The target is a NUDIX hydrolase from Uliginosibacterium sp.

Target sequence: MIAADRQGNQLIALHACGPAALAGFAPLTHSLVLGCRDGAVLFVFNNWRQCWELPGGVIEEGESAEACARRELQEETGQTPARLLLIGAIEWRLGKAQRLEYGALFQADLSADAQAIDTEEIGATRFWNLQDEIGPVALLDVCLAKLIMAKPCRTRQ

Starting binder sequence: MRRIYLYNARTKITVAVDEDGDVRIIPGPPAEPLRPLSELPPELREHIEKNRRALRKIKRPFSGSDPIIEELRELLLEPGEVIYVEV

The predicted pose of the binder on its target:
């Protein structure tokens, strides 16, 4: 177990893998994007949940995890990076039942300023250094970002 | 257990919310027939209609507090009730 929040949700592991291996992680229900610019990570303020979180959302029927990541990133922030790199499968244990669920984590190198595109859902966007106080955060999303941003840059190649 | 299944026909995703606040993401429509919103208890119908866009965009259950889901589960009043609706 990497981290837990006060609602009993657990981030169990991040399983490094390529796209073909994602099929082995079931149920795979969502994609998250770790958008990076100059060592900072793109976060969005979700007006309904009232917290900063990574861009992403539920994989729709007939949609690949990568297509979901691209769609959600564009819908929420207007970002359309040329390359989106799959980092791996996120293993969750959710709620009182500790229900198993997987998500796909992608990384993108971004150069443009982000903006809030769907302003009913997304109140603000920010490239954040993961250290300054910015208000309420989705703790487990921050843990994922810190886990990846602490690693050496050998995956840039 | 009291539960509501919210089907989004555009995305073809069902979101199931139970009385404990667990939110599941299920591909495709539920197996049972969908009830019209007009047949739901008025308070439940009004909550769904007021928050339709948010209920169509549930990302996952573990991001922060979600007051829309909390009120929804409180409106599931009948023991053993399972509701299937389109949002």
């Amino acid at each position: 177990m990497i981290a837990a929040d006060r609602q009993g949700n657990q981030l169990i592991a991040l399983h490094a893998c390529g796209p073909a291996a994602l099929a082995g992680f079931a149920p795979l229900t969502h994609s998250l994007v770790l958008g990076c610019r100059d060592g900072a990570v793109l976060f969005v303020f979700n007006n309904w949940r009232q917290c900063w979180e990574l861009p992403g959302g539920v994989i729709e029927e007939g949609e690949s995890a990568e297509a979901c990541a691209r769609r959600e990133l564009q819908e929420e922030t207007g970002q359309t990076p040329a390359r989106l790199l799959l980092i791996g499968a996120i293993e969750w244990r959710l709620g009182k039942a500790q229900r198993l669920e997987y998500g796909a984590l992608f990384q993108a190198d971004l150069s443009a300023d982000a903006q809030a595109i769907d302003t009913e859902e997304i109140g603000a966007t920010r490239f954040w250094n993961l250290q300054d106080e910015i208000g309420p955060v989705a703790l487990l999303d921050v843990c994922l970002a810190k886990l990846i941003m602490a690693k050496p840059c050998r995956t840039r190649q | 257990m009291r539960r509501i299944y919210l089907y989004n026909a555009r995305t073809k995703i069902t979101v199931a919310v139970d009385e404990d606040g667990d939110v599941r993401i299920i591909p495709g429509p539920p197996a049972e027939p969908l009830r019209p919103l007009s047949e739901l208890p008025p308070e439940l119908r009004e909550h769904i209609e007021k928050n339709r866009r948010a209920l169509r965009k549930i990302k996952r259950p573990f991001s922060g507090s979600d007051p829309i889901i909390e009120e929804l589960r409180e409106l599931l009043l009948e023991p053993g009730e399972v509701i299937y609706v389109e949002v």

All structures here are computed, and the effect of each change is judged from a prediction of the interface rather than measured.

## Trial 1: K59A

The binder's loop residue K59 forms salt bridges with the target's E53 and E76, lies against G56 and G57 near R49, and hydrogen-bonds to the G56 backbone. What does K59A do?

Result: Predicted binding is much weaker, with no reliable placement of the binder. Alanine probably lacks the reach and charge these glutamates call for.

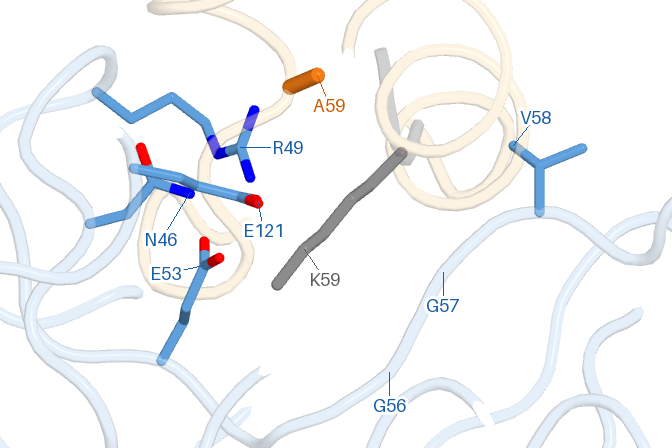
K59A overlaid on the earlier pose near target R49, E53 and G56, with the old side chain gray, the new one orange and target residues blue. Dashes in these pictures mark polar contacts in a single prediction; the discussion ignores those that don't recur across predictions.

## Trial 2: A54M

A54, in the binder's first helix, rests against the target's W48. How does A54M fare?

Result: It comes out behind in the prediction. Methionine still meets W48, but the binder's R53 no longer does, suggesting that extra bulk crowds this spot.

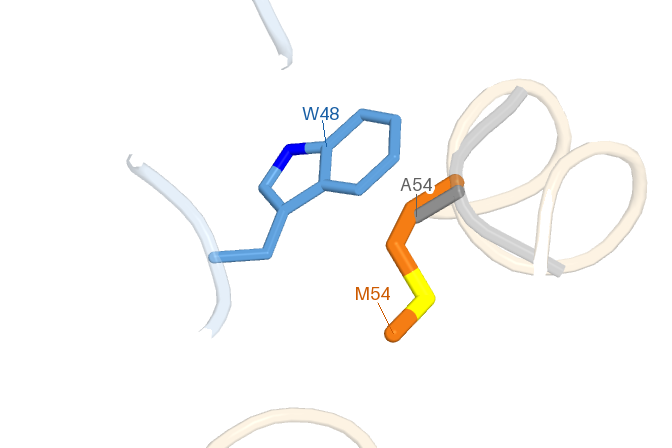
A54M beside target W48.

## Trial 3: K59N

What happens when K59N puts a polar amide in place of the binder lysine that bridges target E53 and E76?

Result: The variant is far inferior by the score, and its position is uncertain. Asparagine is short and neutral, so polarity alone seems insufficient.

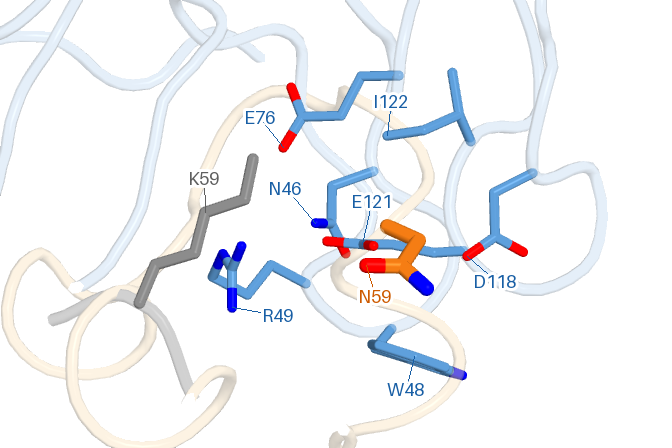
K59N overlaid on the earlier pose near target R49, E76 and E121.

## Trial 4: K12Y/I13D/D66Q

In the binder's second strand, K12 touches target E61, and I13 touches V58 and E60. Its loop residue D66 lies against target R49. What follows from K12Y/I13D/D66Q?

Result: The trio is predicted to impair binding greatly. Y12 still touches E61, but D13 and Q66 make no lasting contact, and the binder shifts. Aspartate may suit neither nonpolar V58 nor acidic E60, though no change is isolated.

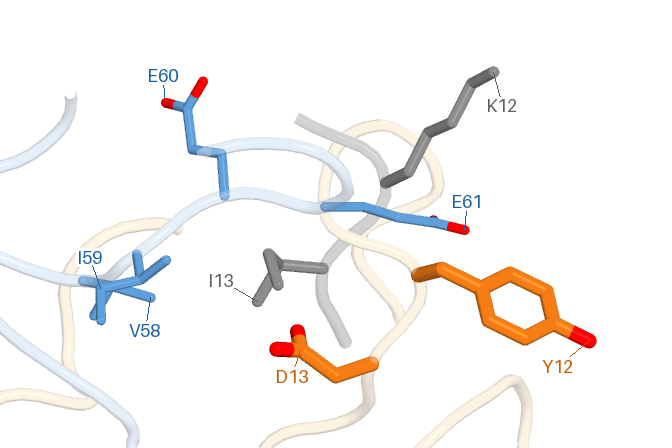
I13D and K12Y near target V58, E60 and E61.

## Trial 5: R24N/F62K/S63N

The binder's strand residue R24 lies against the like-charged target R99. In its loop, F62 contacts target N9, W92 and L94, while S63 has no stable partner. How does R24N/F62K/S63N compare?

Result: It is predicted to bind far worse and finds no dependable pose. Lysine may fit poorly beside W92 and L94, but the other changes could also be responsible.

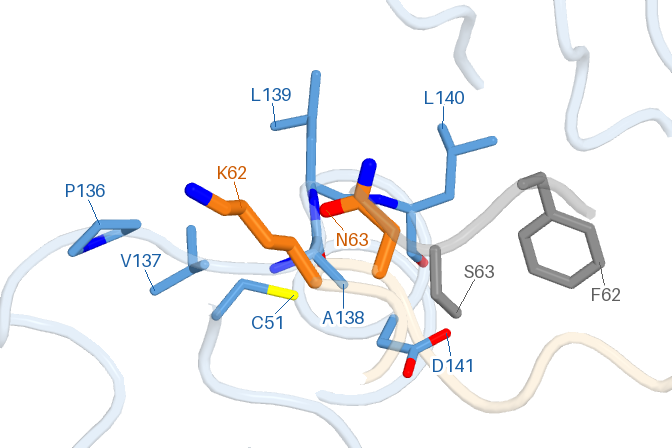
F62K and S63N overlaid on the earlier pose near target A138, L140 and D141.

## Trial 6: D22A

D22, in the binder's third strand, forms a salt bridge with target R99. What is the effect of D22A?

Result: Predicted binding is much weaker, and the binder cannot be placed with confidence. Alanine cannot pair with arginine, so this bridge is probably an anchor.

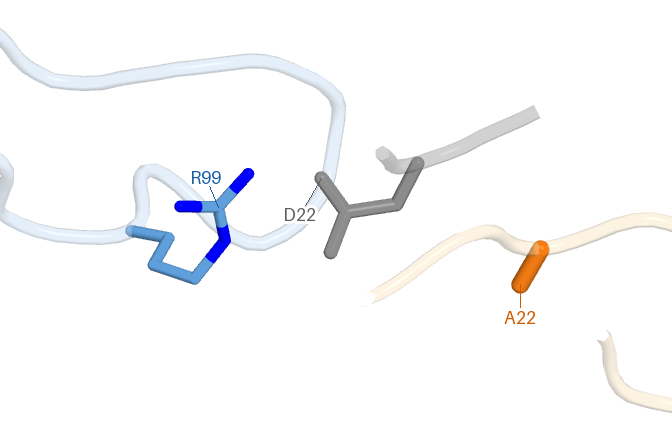
D22A overlaid on the earlier pose beside target R99.

## Trial 7: D22N/I58F/R60Q

Binder D22 pairs with target R99. In the binder's loop, I58 grazes target V58, while R60 touches L32 and pairs with D141. What does D22N/I58F/R60Q do?

Result: It falls far behind in the prediction, without a trustworthy pose. Removing the charges behind two salt bridges is a plausible cause, though the bulkier F58 may contribute.

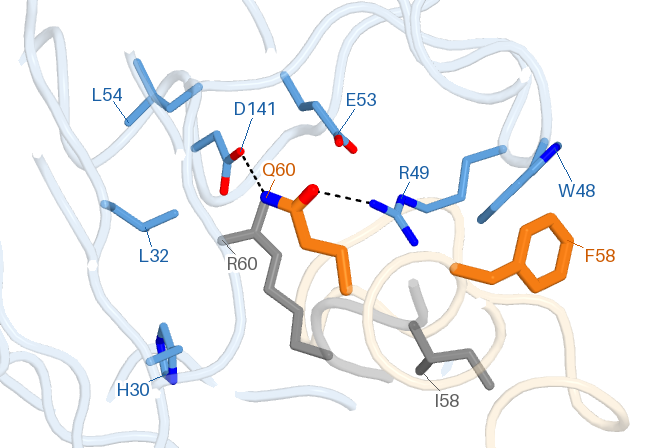
R60Q and I58F near target L32, R49 and D141.

## Trial 8: K12H/V23W/I25L

Along the binder's strands, K12 touches target E61, the V23 backbone hydrogen-bonds to R99, and I25 contacts T29 and V58. How does K12H/V23W/I25L fare?

Result: This combination is far inferior by the score. H12 gains a hydrogen bond to E61 and W23 keeps the backbone bond, but L25 loses T29. The binder's D22 also leaves target R99 for K96, a possible cause that cannot be traced to one change.

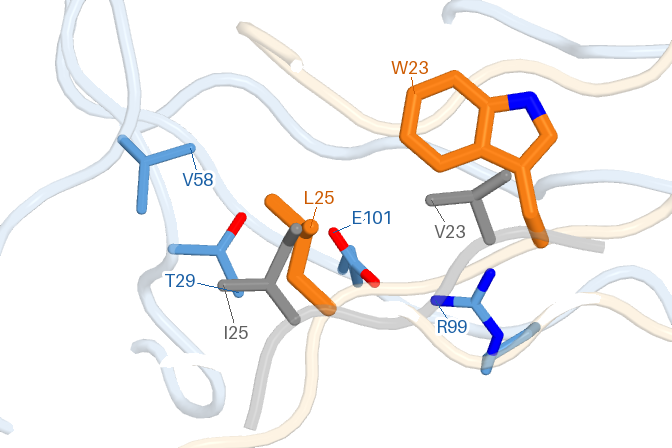
I25L and V23W near target T29, V58 and R99.

## Trial 9: R53L/I58N/D66T

The binder's helix residue R53 lies against target W48 and pairs with E120. Binder I58 brushes target V58, and D66 touches R49. What comes of R53L/I58N/D66T?

Result: The changes are predicted to impair binding severely. L53 touches both former partners without a salt bridge, N58 skims R49 and V58, and T66 meets W48 and R49. The lost bridge may matter, as may several strand contacts that disappear.

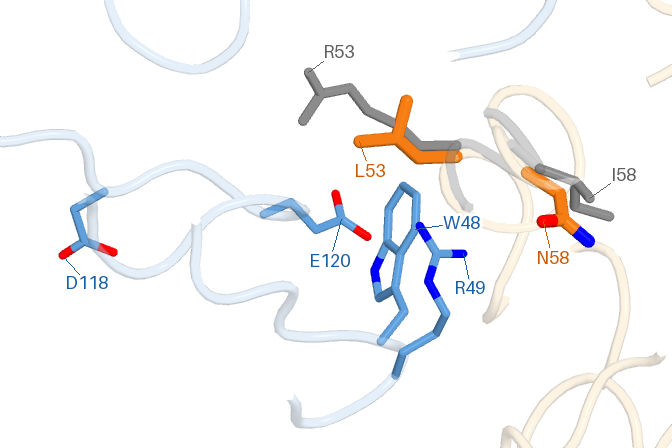
R53L and I58N near target W48, R49 and E120.

## Trial 10: V15H

V15, in the binder's second strand, makes no consistent contact with the target. What does V15H do?

Result: It is predicted to improve binding and replaces the starting binder as the best design so far. H15 only grazes target V58, and binder K57 is no longer close to the like-charged target R71. These small differences do not clearly explain the gain.

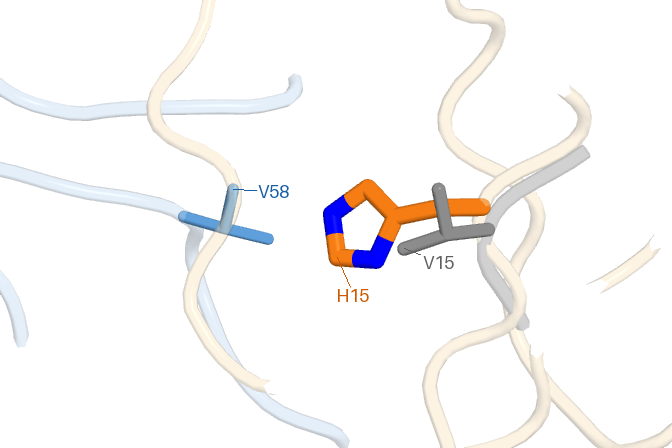
V15H beside target V58.

## Trial 11: S63T

In the best design so far, loop residue S63 rests against target A138 and L140. How does S63T compare?

Result: Predicted binding is about the same, and the change is not kept. T63 lightly touches target R49 instead, while binder F62 settles against N9. The loop seems able to accommodate either small hydroxyl side chain.

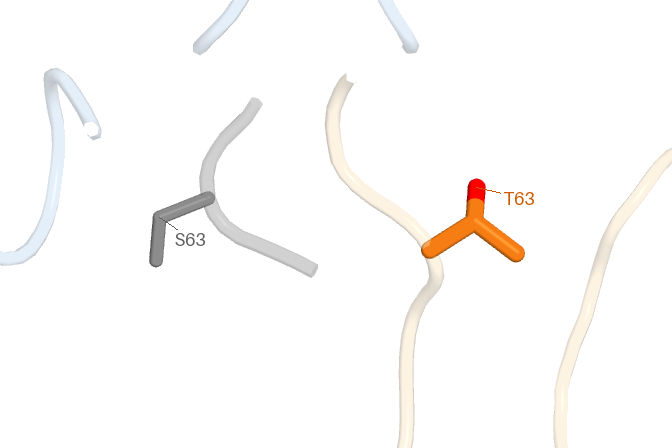
S63T, with the old binder overlaid on the new pose and no target residue near enough to draw.

## Trial 12: R53V/A54Q/G64R

Binder R53 now pairs with target D118 and E120 and, like A54, touches W48. Loop residue G64 skims target D5 and Q7. What follows from R53V/A54Q/G64R?

Result: The variant is predicted to bind worse. V53 and Q54 both touch W48, and R64 only brushes Q7. The lost salt bridges may be responsible, though binder I68 also leaves W48.

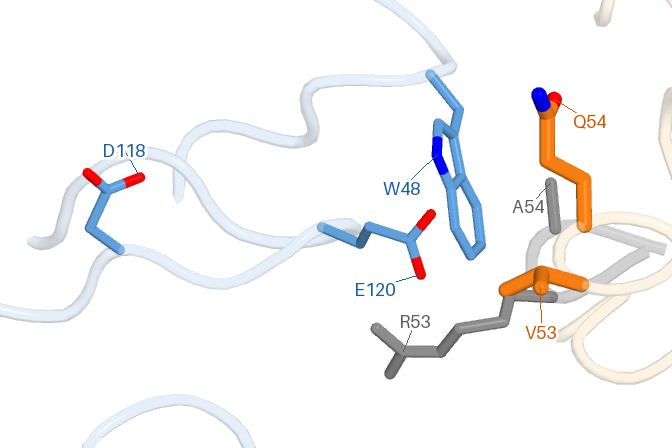
R53V and A54Q near target W48, D118 and E120.

## Trial 13: R53I

What does R53I alone do, replacing the binder arginine that touches target W48 and pairs with D118 and E120?

Result: It is inferior by the score. Isoleucine keeps only W48. As leucine and valine also suggested, nonpolar contact here does not seem to replace a charge that reaches the target's acidic loop.

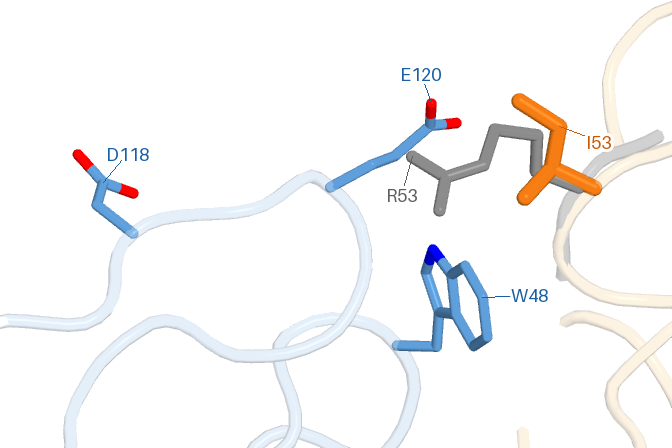
R53I near target W48, D118 and E120.

## Trial 14: F62H

In the best design so far, loop residue F62 makes only glancing contact with target D5, N9 and R49. How does F62H fare?

Result: It comes out roughly level in the prediction and is not kept. H62 lies against target R49 and C51, while binder K57 loses W48. In this loop arrangement, either ring appears acceptable.

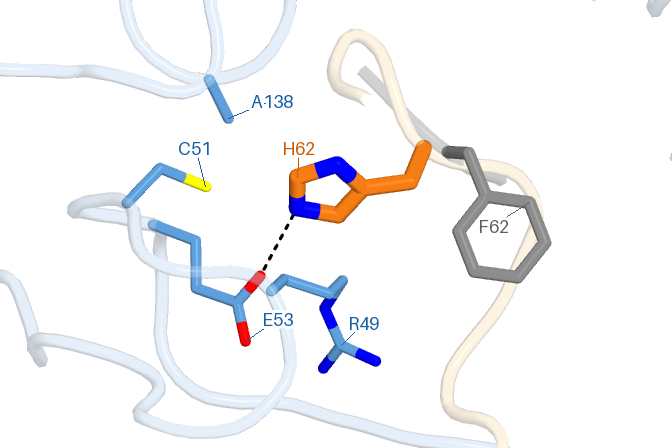
F62H near target R49 and C51.

## Trial 15: K59L

Binder K59 currently pairs with target E53, touches R49, G56 and G57, and hydrogen-bonds to the L54 and G56 backbones. What is the effect of K59L?

Result: Predicted binding is far weaker, and no pose is reliable. Together with alanine and asparagine, leucine suggests that the site needs lysine's long reach and positive tip.

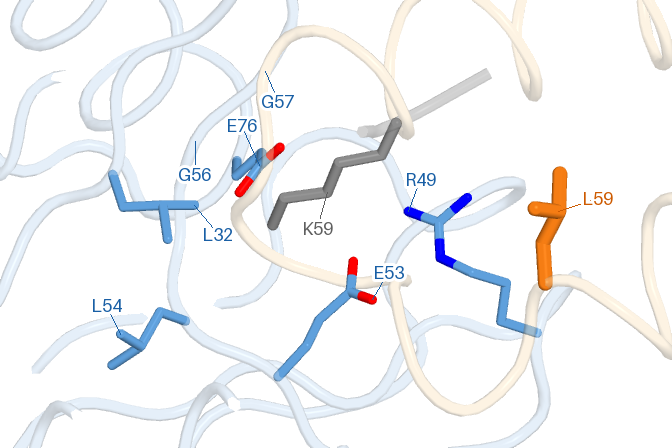
K59L overlaid on the earlier pose near target E53, G56 and E76.

## Trial 16: P27Q/K57R/S65E

The binder's strand residue P27 has no regular partner. Its helix residue K57 touches target W48 and pairs with E72, E75 and E121, while loop residue S65 grazes Q7 and R49. What does P27Q/K57R/S65E do?

Result: It is superior by the score and, with H15 retained, becomes the best design so far. Q27 hydrogen-bonds to the target's I59 backbone, and E65 pairs with R6. R57 keeps W48, bridges E72, E76 and E121 despite the nearby R71, and hydrogen-bonds through its backbone to R49. Each new polar contact could help, but none is tested alone.

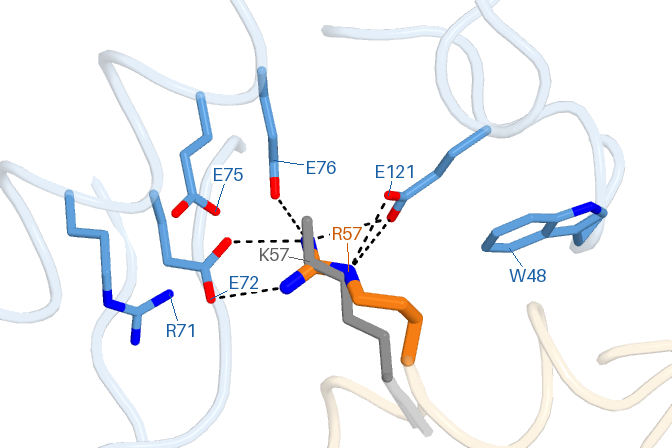
K57R near target W48, E72, E76 and E121.

## Trial 17: H15V

Binder H15 only brushes target V58. What happens when H15V restores the original valine?

Result: The reversal is predicted to impair binding greatly. V15 has no lasting contact, binder S63 loses its hydrogen bond to target Q7, and P67 leaves R49. Histidine is thus favored in both backgrounds, perhaps indirectly, since its own contact explains little.

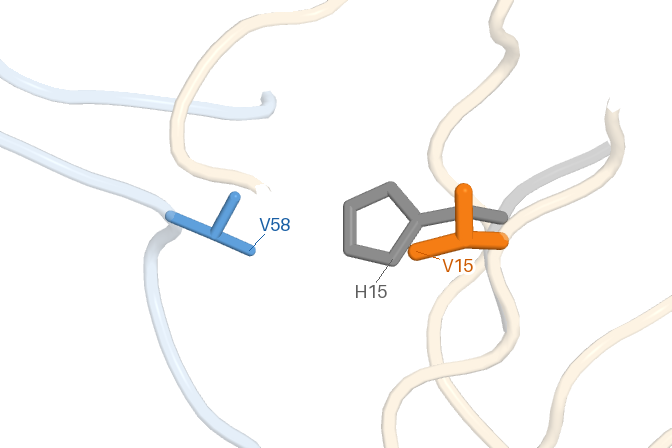
H15V beside target V58.

## Trial 18: D66F

The binder's loop residue D66 now lies against target R49 and forms a salt bridge with it. How does D66F compare?

Result: It comes out behind in the prediction and is not kept. F66 touches W48 and R49 but cannot form the bridge, and binder P61, S63 and P67 each lose a contact. The charge pair probably helps position this loop.

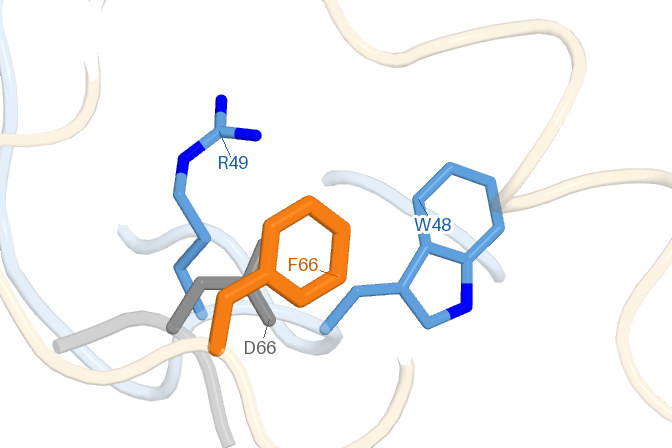
D66F near target W48 and R49.

## What the target wants

The best design overall carries V15H/P27Q/K57R/S65E and is predicted to bind far better than the starting binder, with a confidently modelled interface.

Final binder sequence: MRRIYLYNARTKITHAVDEDGDVRIIQGPPAEPLRPLSELPPELREHIEKNRRALRRIKRPFSGEDPIIEELRELLLEPGEVIYVEV

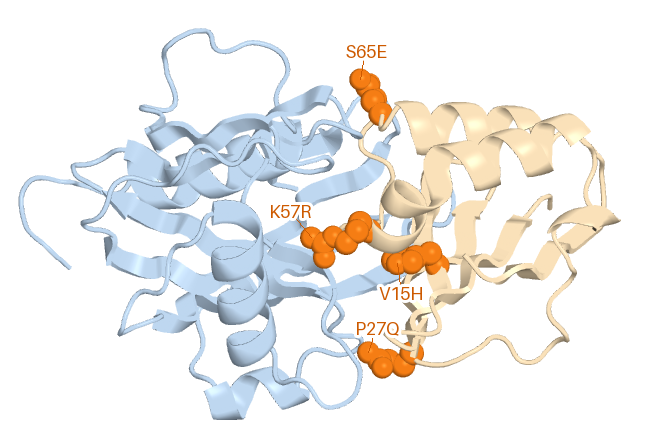
The final complex, with the target pale blue, the binder pale orange and side chains that differ from the start as orange spheres.

The predictions favor long, positive binder side chains facing the target's acidic residues: K59 at E53, E76 and E121, and R53 at E120. R57 among the glutamates and R60 at D141 fit this pattern, though neither was changed alone. Acidic binder residues suit the target's arginines, with D22 at R99, D66 at R49 and, less certainly, E65 at R6.

The predictions also favor a small residue at binder position 54 against target W48, and histidine at 15 for reasons that remain unclear. Binder I13 and I25 cover target V58 and Q27 bonds to the I59 backbone, but the evidence for these comes only from combined changes. In the background tested, position 62 accepts phenylalanine or histidine, and 63 serine or threonine.

By these predictions, the things to avoid are extra bulk at 54, reverting 15 to valine, and neutral replacements at 22, 53, 59 or 66, even where the new side chain still touches the target.